# Fitting a nanobody to a DUF4279 domain: a worked tutorial

## How the starting design sits

The target is a DUF4279 domain-containing protein from Bacteroidota, and the binder is a nanobody. Both are numbered sequentially along the chain shown, not by an antibody scheme.

Target sequence: MKYQNLYIDFEPSWETYNKVTEIIGRIPQKHEKSEFDETNEPSTWWLQLLEDEENDIYVDFINVFMDLLEPKFDKLKNIGIEKENILIWLVYEYEQQCALGFNPKELERLGKNGIALNIDCHERRK

Starting design: DVQLQESGGGLVQAGGSLRLSCAASGSIIRFLEVGWWRQAPGKEREFVARITIARRTTLADSVKGRFTISIDSAENTLALQMNRLKPEDTAVYYCFAYDKGNYWGQGTQVTVSS

Structure prediction before any mutation:
């Protein structure tokens, strides 16, 4: 099973959270109140592209997320969101082995824009 | 679902240091927030430190400059380095993690003698 997530992190603020929604133009994953934080101001805005529990299909998530982000970096910066606050994650729950590959143009695109790729590759619980 | 286990508590003299660790049964690096709370006898639980998925840290004013929060992804642990400890830091320290659910550790006692 593979999950592809984009995270945007900021100082806790509903104002910033709502501005990110407007700038990105996508409805984020639902924010749930933390039982440990009475203020309930979100510090993370995030999207998940695909959850495929039955097939290990590759989605071109790097280009999908970069298409959303590249035209918006200046607007995000204007509200205090730097590229270090933007994270792309691949979560891969494998059954026997975790084999991953990325083409050079996707890696070049991430590197030129200063956006990190983060990978959590772990064995599925039996 | 997610299990958290603290370690590293104990007795220390004022001015000393301790390092707390929190081990997670799931991958600690995927939580939206992980951190530390503490509770002194007869007091409400208070926030100590937190680190977000983007590695943004926040510390309570009472511990800024003395405590450091970090994640060791290779060990799959959350750490709290506590320096220049004061008797006021005496408490049970709890690891917490947040994503869609809220998860608490069992707590570890820190006692700072004068």

The binder's first loop lies near the target's Tyr7, Trp89 and Asp120: Ile29 rests against Trp89, Leu32 against Tyr7, and Arg30 forms a salt bridge with Asp120. In the second loop, Thr52 hydrogen-bonds to the target's Asp9, while Arg56 forms salt bridges with Asp9 and Glu11. The third loop covers the target's 32–36 stretch, where binder Phe96, Asn102 and framework residues Trp37 and Trp104 meet Phe36.

All structures here are computer predictions, and each outcome is a computed judgment of the predicted interface, not a measurement. Whether any of these designs really binds is unknown.

## First contacts: Tyr7, Asp9 and the 32–36 stretch

Problem: Step 1 pairs two swaps, p.Leu32Met and p.Asn102Gly. Binder Leu32 touches the target's Tyr7. Asn102 hydrogen-bonds to the target's Ser34 and to the backbone of Glu35, and also lies against Glu35 and Phe36. Can the interface afford to trade Asn102 for a residue with no side chain?

Solution: The pair comes out ahead in the prediction and becomes the best design so far. Met32 now reaches the target's Thr44 and Trp46 as well as Tyr7, while Gly102 only grazes Ser34. Methionine's long, nonpolar side chain probably suits this patch, though the two swaps cannot be credited separately.

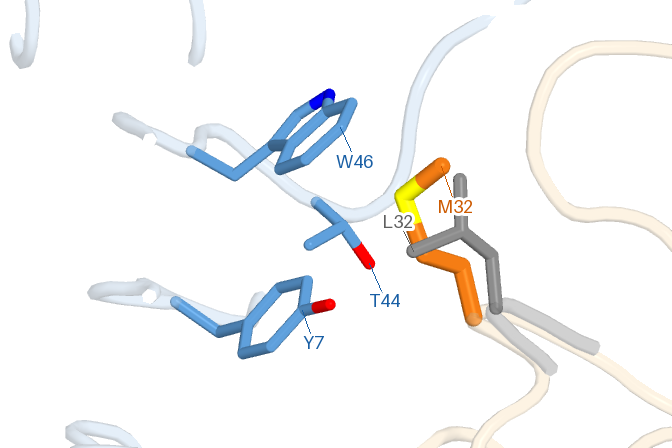
p.Leu32Met beside the target's Tyr7, Thr44 and Trp46, with the old side chain gray, the new one orange and target residues blue. Only one of the repeated predictions is pictured each time, with dashes for its possible hydrogen bonds; the text counts only contacts that most of the models share.

Problem: Step 2 adds p.Thr52Tyr and p.Gly102Gln. Binder Thr52 hydrogen-bonds to the target's Asp9 and rests against it; Gly102 makes almost no contact. Do two larger side chains bring more?

Solution: Computed binding goes down, and the best design so far stays as it was. The pose shifts. Tyr52 still touches Asp9 but now hydrogen-bonds to Ser43 instead, and Gln102 gains contact with Glu35 and Phe36. Giving up the hydrogen bond to acidic Asp9 may cost more than the new contacts return, but the pair leaves this open.

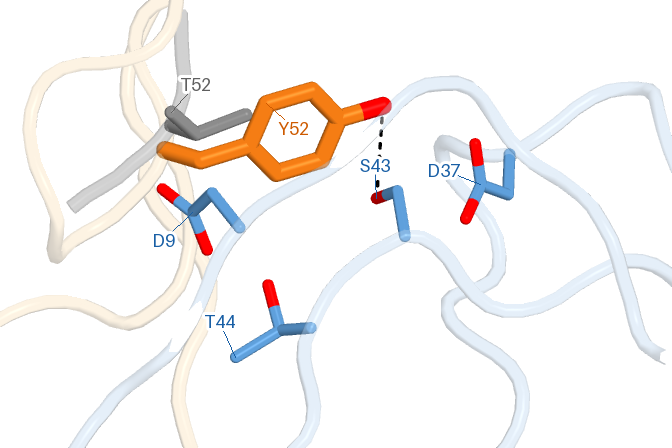
p.Thr52Tyr near the target's Asp9, Asp37, Ser43 and Thr44.

Problem: Step 3 is a single swap, p.Arg56Lys. Binder Arg56 forms salt bridges with the target's Asp9 and Glu11 and lies against Phe10. Lysine keeps the positive charge; is that enough?

Solution: The swap falls far behind in the prediction and is dropped. The model cannot place Lys56 reliably, so there are no new contacts to read. Since the charge is kept, the likelier loss is arginine's broad, flat end group.

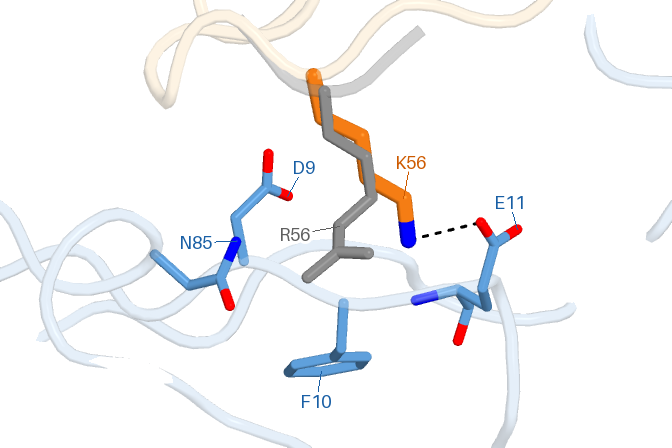
p.Arg56Lys beside the target's Asp9, Phe10, Glu11 and Asn85.

## The first loop at Trp89 and Asp120

Problem: Step 4 combines p.Arg30Gly with p.Gly102Asn. In the best design so far, binder Arg30 touches the target's Trp89, Val91 and Asp120 and forms a salt bridge with Asp120, while Gly102 does little. What if the side chain moves from one site to the other?

Solution: Computed binding goes down, and neither swap is kept. The predicted placement is too uncertain to show new contacts. Glycine has no side chain with which to replace arginine's contacts, a plausible reason, although Asn102 may also share the blame.

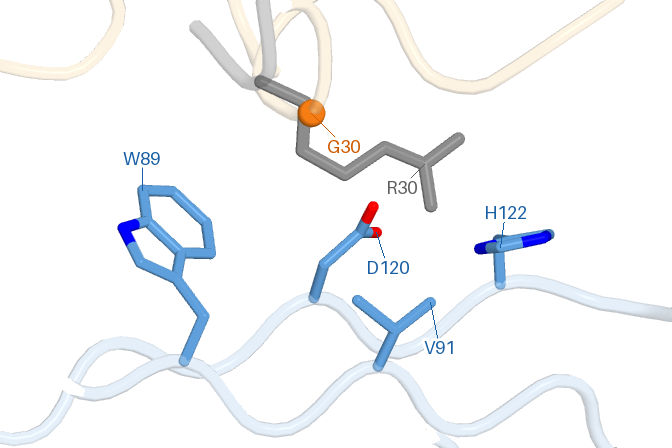
p.Arg30Gly near the target's Trp89, Val91, Asp120 and His122.

Problem: Step 5 tests the same position alone, with p.Arg30Gln. The old arginine has the same contacts as before, including the salt bridge with the target's Asp120. Can a polar but uncharged side chain stand in?

Solution: It comes out far behind, and Arg30 stays. No trustworthy pose emerges for Gln30. Glutamine cannot form the salt bridge, but the contacts alone do not explain so large a fall.

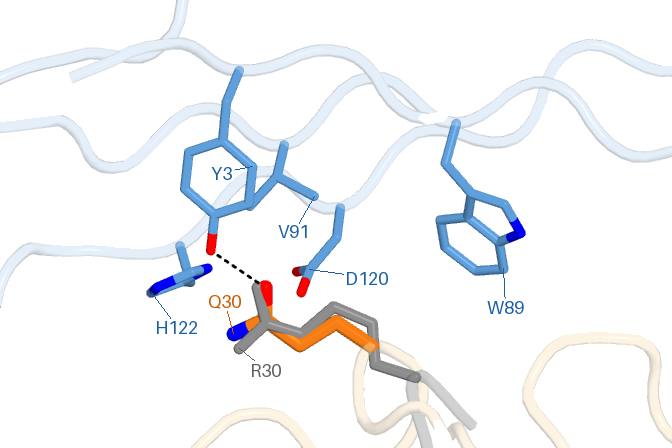
p.Arg30Gln near the target's Tyr3, Trp89, Val91, Asp120 and His122.

Problem: Step 6 brings p.Ile29Leu and p.Ala54Tyr together. Binder Ile29 rests against the target's Trp89, and the small Ala54 sits against Asp9. Is there room for a large ring at 54?

Solution: The prediction puts this pair far behind, so both original residues remain. The model is unsure where either new side chain goes. Tyrosine is much bulkier than alanine and may crowd the site, but the leucine swap came with it and cannot be cleared.

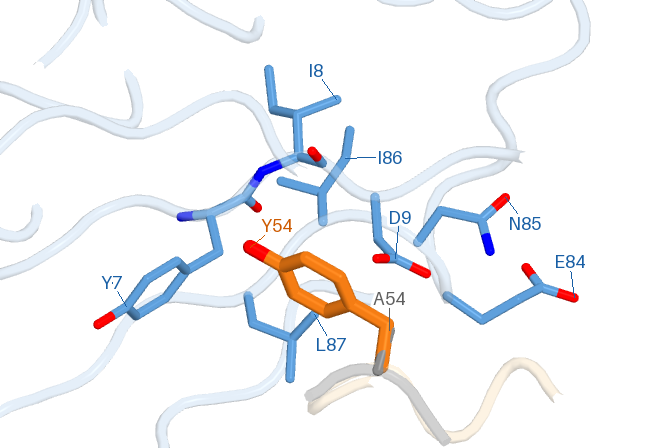
p.Ala54Tyr laid onto the earlier design's pose, near the target's Tyr7, Ile8, Asp9, Glu84, Asn85, Ile86 and Leu87.

## Between the first and second loops

Problem: Step 7 tries p.Met32Phe with p.Thr58Glu. Binder Met32 touches the target's Tyr7, Thr44 and Trp46, and binder Thr58 hydrogen-bonds to the target's Glu11. How do an aromatic ring and a new acid fare here?

Solution: Computed binding goes down, leaving the best design so far unchanged. Neither new residue is placed with confidence. A glutamate facing the target's Glu11 would set like charges together, a likely handicap, but the pair does not show how Phe32 would do alone.

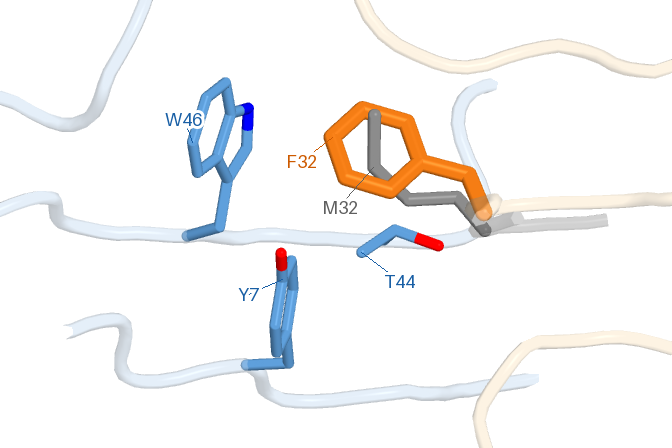
p.Met32Phe beside the target's Tyr7, Thr44 and Trp46.

Problem: Step 8 returns to position 32 with p.Met32Gln, alongside p.Gly102Asn. Met32 still spans the target's Tyr7, Thr44 and Trp46, and Gly102 still offers little. Does a polar side chain work in the first place if asparagine fills the second?

Solution: The two designs come out about level, so the swaps are not carried forward. Gln32 keeps only Tyr7, while Asn102 hydrogen-bonds to the backbone of the target's Glu35 and rests against that residue. Perhaps the contacts gained at 102 offset the nonpolar ones lost at 32.

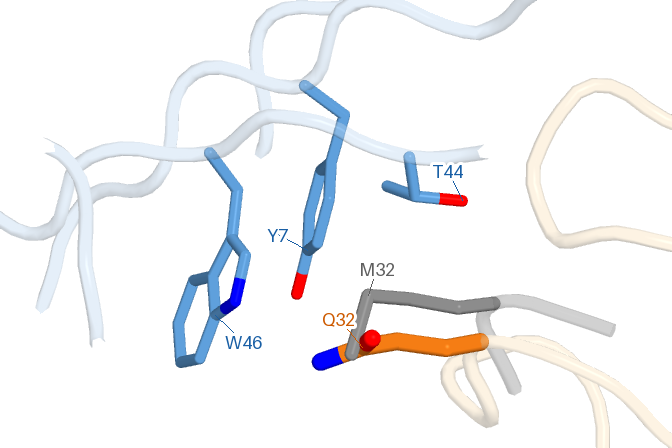
p.Met32Gln beside the target's Tyr7, Thr44 and Trp46.

Problem: Step 9 makes the swaps p.Arg56Pro and p.Thr58Ala. Binder Arg56 holds salt bridges with the target's Asp9 and Glu11, and binder Thr58 hydrogen-bonds to Glu11. What remains if both side chains lose their polar groups?

Solution: The pair lands far behind in the prediction and is set aside. No dependable pose is available. Neither proline nor alanine has a side chain that can form a salt bridge or hydrogen bond with these acids, which may explain the drop, though not how it divides between them.

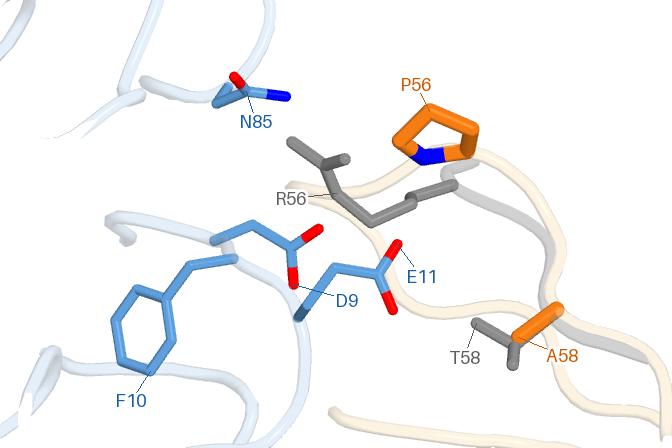
p.Arg56Pro and p.Thr58Ala laid onto the earlier design's pose, near the target's Asp9, Phe10, Glu11 and Asn85.

Problem: Step 10 is p.Arg30Ser, alone. Arg30 touches the target's Trp89, Val91 and Asp120, with its salt bridge to Asp120. Can a short hydroxyl side chain replace it?

Solution: Computed binding barely moves, and the best design so far keeps Arg30. The pose shifts, and Ser30 hydrogen-bonds to Asp120 while still touching Trp89. Binder Ser27 also gains a hydrogen bond to Asp120. These polar contacts may make up for the lost charge.

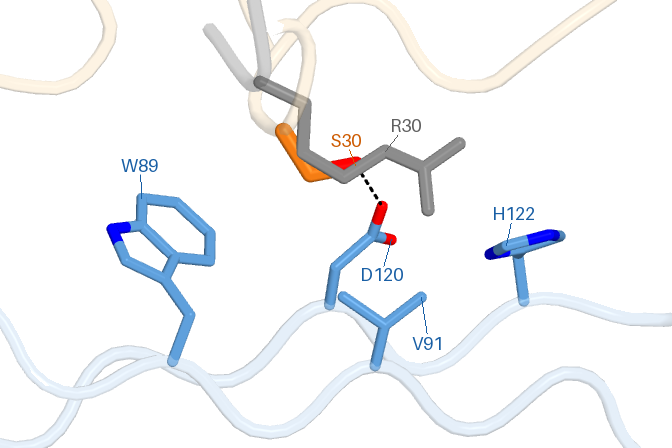
p.Arg30Ser near the target's Trp89, Val91, Asp120 and His122.

Problem: Step 11 goes back to position 56 with p.Arg56Tyr. This would give up the salt bridges with the target's Asp9 and Glu11 in exchange for an aromatic ring. Is that a fair trade?

Solution: The swap comes out far ahead and becomes the best design so far. Tyr56 lies against the target's Asp9, Phe10, Glu11 and Asn85, and the pose shifts so that the backbone of binder Ile53 hydrogen-bonds to Asp9. A broad aromatic side chain, able to cover several residues at once, seems to suit this site better than charge.

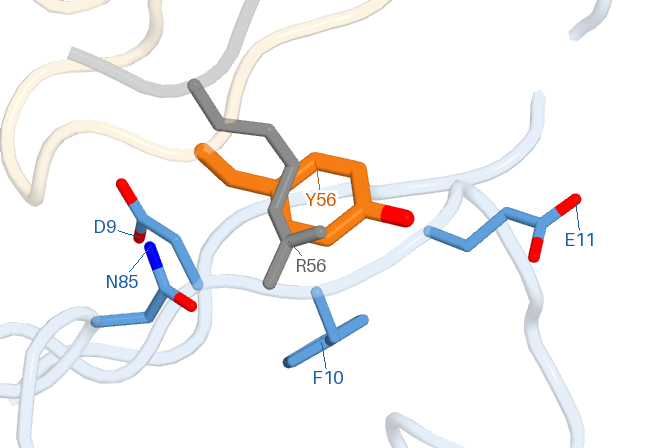
p.Arg56Tyr beside the target's Asp9, Phe10, Glu11 and Asn85.

## The second loop's edge and the third loop

Problem: Step 12 swaps the neighbor, p.Arg55Gln. The recorded contact of binder Arg55 is a hydrogen bond from its backbone to the target's Asn85. Does its side chain matter?

Solution: The design drops far behind, so Arg55 is retained. The model does not settle on a reliable pose. Glutamine has a backbone too, so the known contact does not explain the loss.

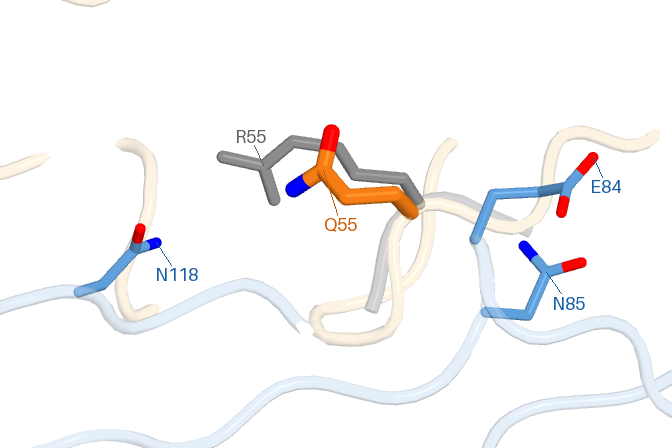
p.Arg55Gln laid onto the earlier design's pose, near the target's Glu84, Asn85 and Asn118.

Problem: Step 13 sets p.Ile29Val beside p.Ala97Val. Binder Ile29 rests against the target's Trp89, and binder Ala97 just brushes Phe36. Do these modest changes in size register?

Solution: They do: computed binding goes down by a wide margin, and both swaps are rejected. The new side chains have no dependable placement. Valine is smaller than isoleucine and may cover Trp89 less well, but Val97 could equally be responsible.

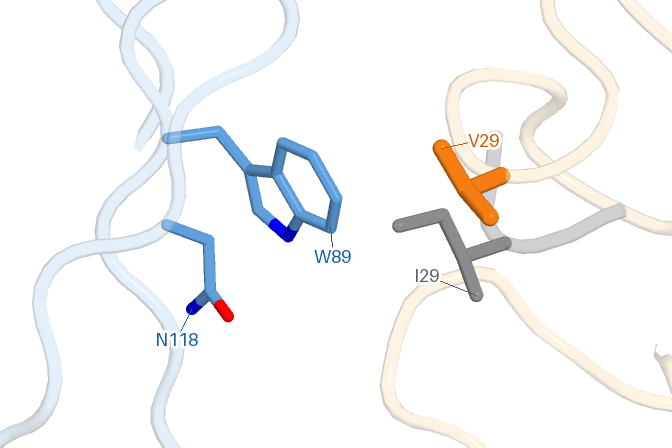
p.Ile29Val near the target's Trp89 and Asn118.

Problem: Step 14 is p.Tyr56Ser. Binder Tyr56 covers the target's Asp9, Phe10, Glu11 and Asn85. Would a small hydroxyl side chain do?

Solution: It comes out far behind, and Tyr56 stays. The position of Ser56 is too uncertain to interpret. Serine lacks the size and the aromatic ring to cover the same surface, the likeliest reason for the loss.

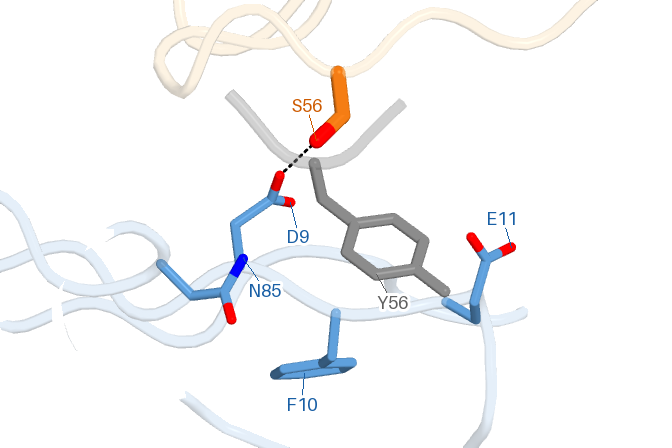
p.Tyr56Ser beside the target's Asp9, Phe10, Glu11 and Asn85.

Problem: Step 15 changes adjacent residues, p.Ala97Leu and p.Tyr98Val. Ala97 hardly meets the target's Phe36, whereas binder Tyr98 hydrogen-bonds to the backbone of Lys33 and touches Ser34 and Phe36. Can greasy side chains hold this stretch?

Solution: The prediction places the pair far behind, and neither swap survives. No clear pose forms. Valine's side chain cannot make tyrosine's hydrogen bond, which may contribute, but Leu97 changed at the same time.

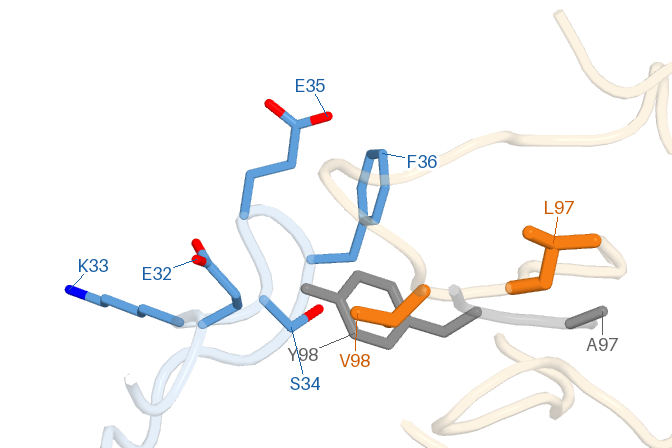
p.Tyr98Val and p.Ala97Leu near the target's Glu32, Lys33, Ser34, Glu35 and Phe36.

Problem: Step 16 joins p.Arg50Lys and p.Phe96Val. Binder Arg50 has only slight contact with the target's Pro12 and Phe36, while binder Phe96 lies against Phe36. What follows from trimming both?

Solution: The pair comes out ahead and is carried forward. Lys50 touches Phe36 and hydrogen-bonds to the target's Ser43, and Val96 meets Glu35 and Phe36. Binder Glu33 and Phe47 also gain contact with Phe36, while Tyr98 and Trp104 lose theirs. The smaller valine may let neighbors regroup around Phe36, but the swaps were not tested apart.

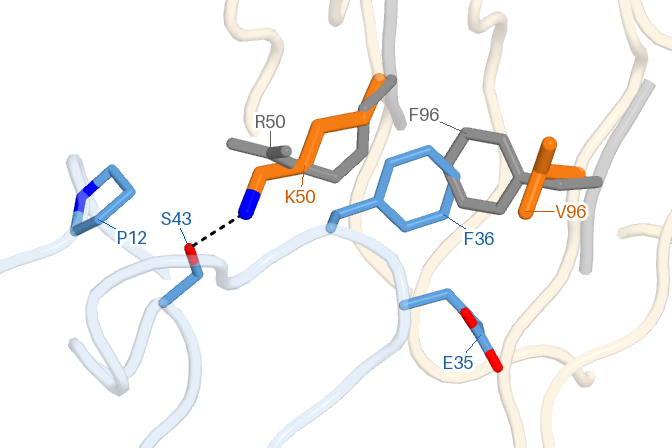
p.Arg50Lys and p.Phe96Val near the target's Pro12, Glu35, Phe36 and Ser43.

## The finished interface

That last design is the best overall, and it is predicted to be far ahead of the start. It carries p.Leu32Met, p.Asn102Gly, p.Arg56Tyr, p.Arg50Lys and p.Phe96Val.

Final design: DVQLQESGGGLVQAGGSLRLSCAASGSIIRFMEVGWWRQAPGKEREFVAKITIARYTTLADSVKGRFTISIDSAENTLALQMNRLKPEDTAVYYCVAYDKGGYWGQGTQVTVSS

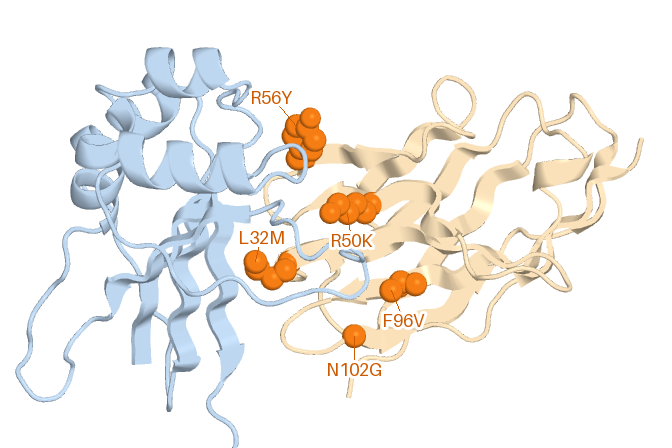
The whole final complex, with the target pale blue, the binder pale orange and the side chains that differ from the start as orange spheres.

## What this target wants from a binder

The predictions favor a broad aromatic side chain at binder position 56, against the target's Asp9, Phe10, Glu11 and Asn85. This is the best-supported lesson: tyrosine beats arginine, while lysine and serine each fail alone. Nearby, they favor keeping Thr52 for its hydrogen bond to Asp9, a small residue at 54, and Arg55, although only the Arg55 swap was tested by itself.

In the first loop, Ile29 suits the target's Trp89, and a long nonpolar residue such as Met32 suits Tyr7 and Thr44; both readings rest on paired swaps. At position 30, facing Asp120, arginine and serine are predicted to do about equally well, but glutamine does much worse, so polarity alone is no guide.

Around the target's Phe36, the combination of Lys50 and Val96 is favored, with Tyr98 kept against Lys33 and Ser34. Avoid adding an acid near the target's Glu11, and be wary of bulk at 54 or 97, remembering that each of these cautions comes from swaps made in pairs.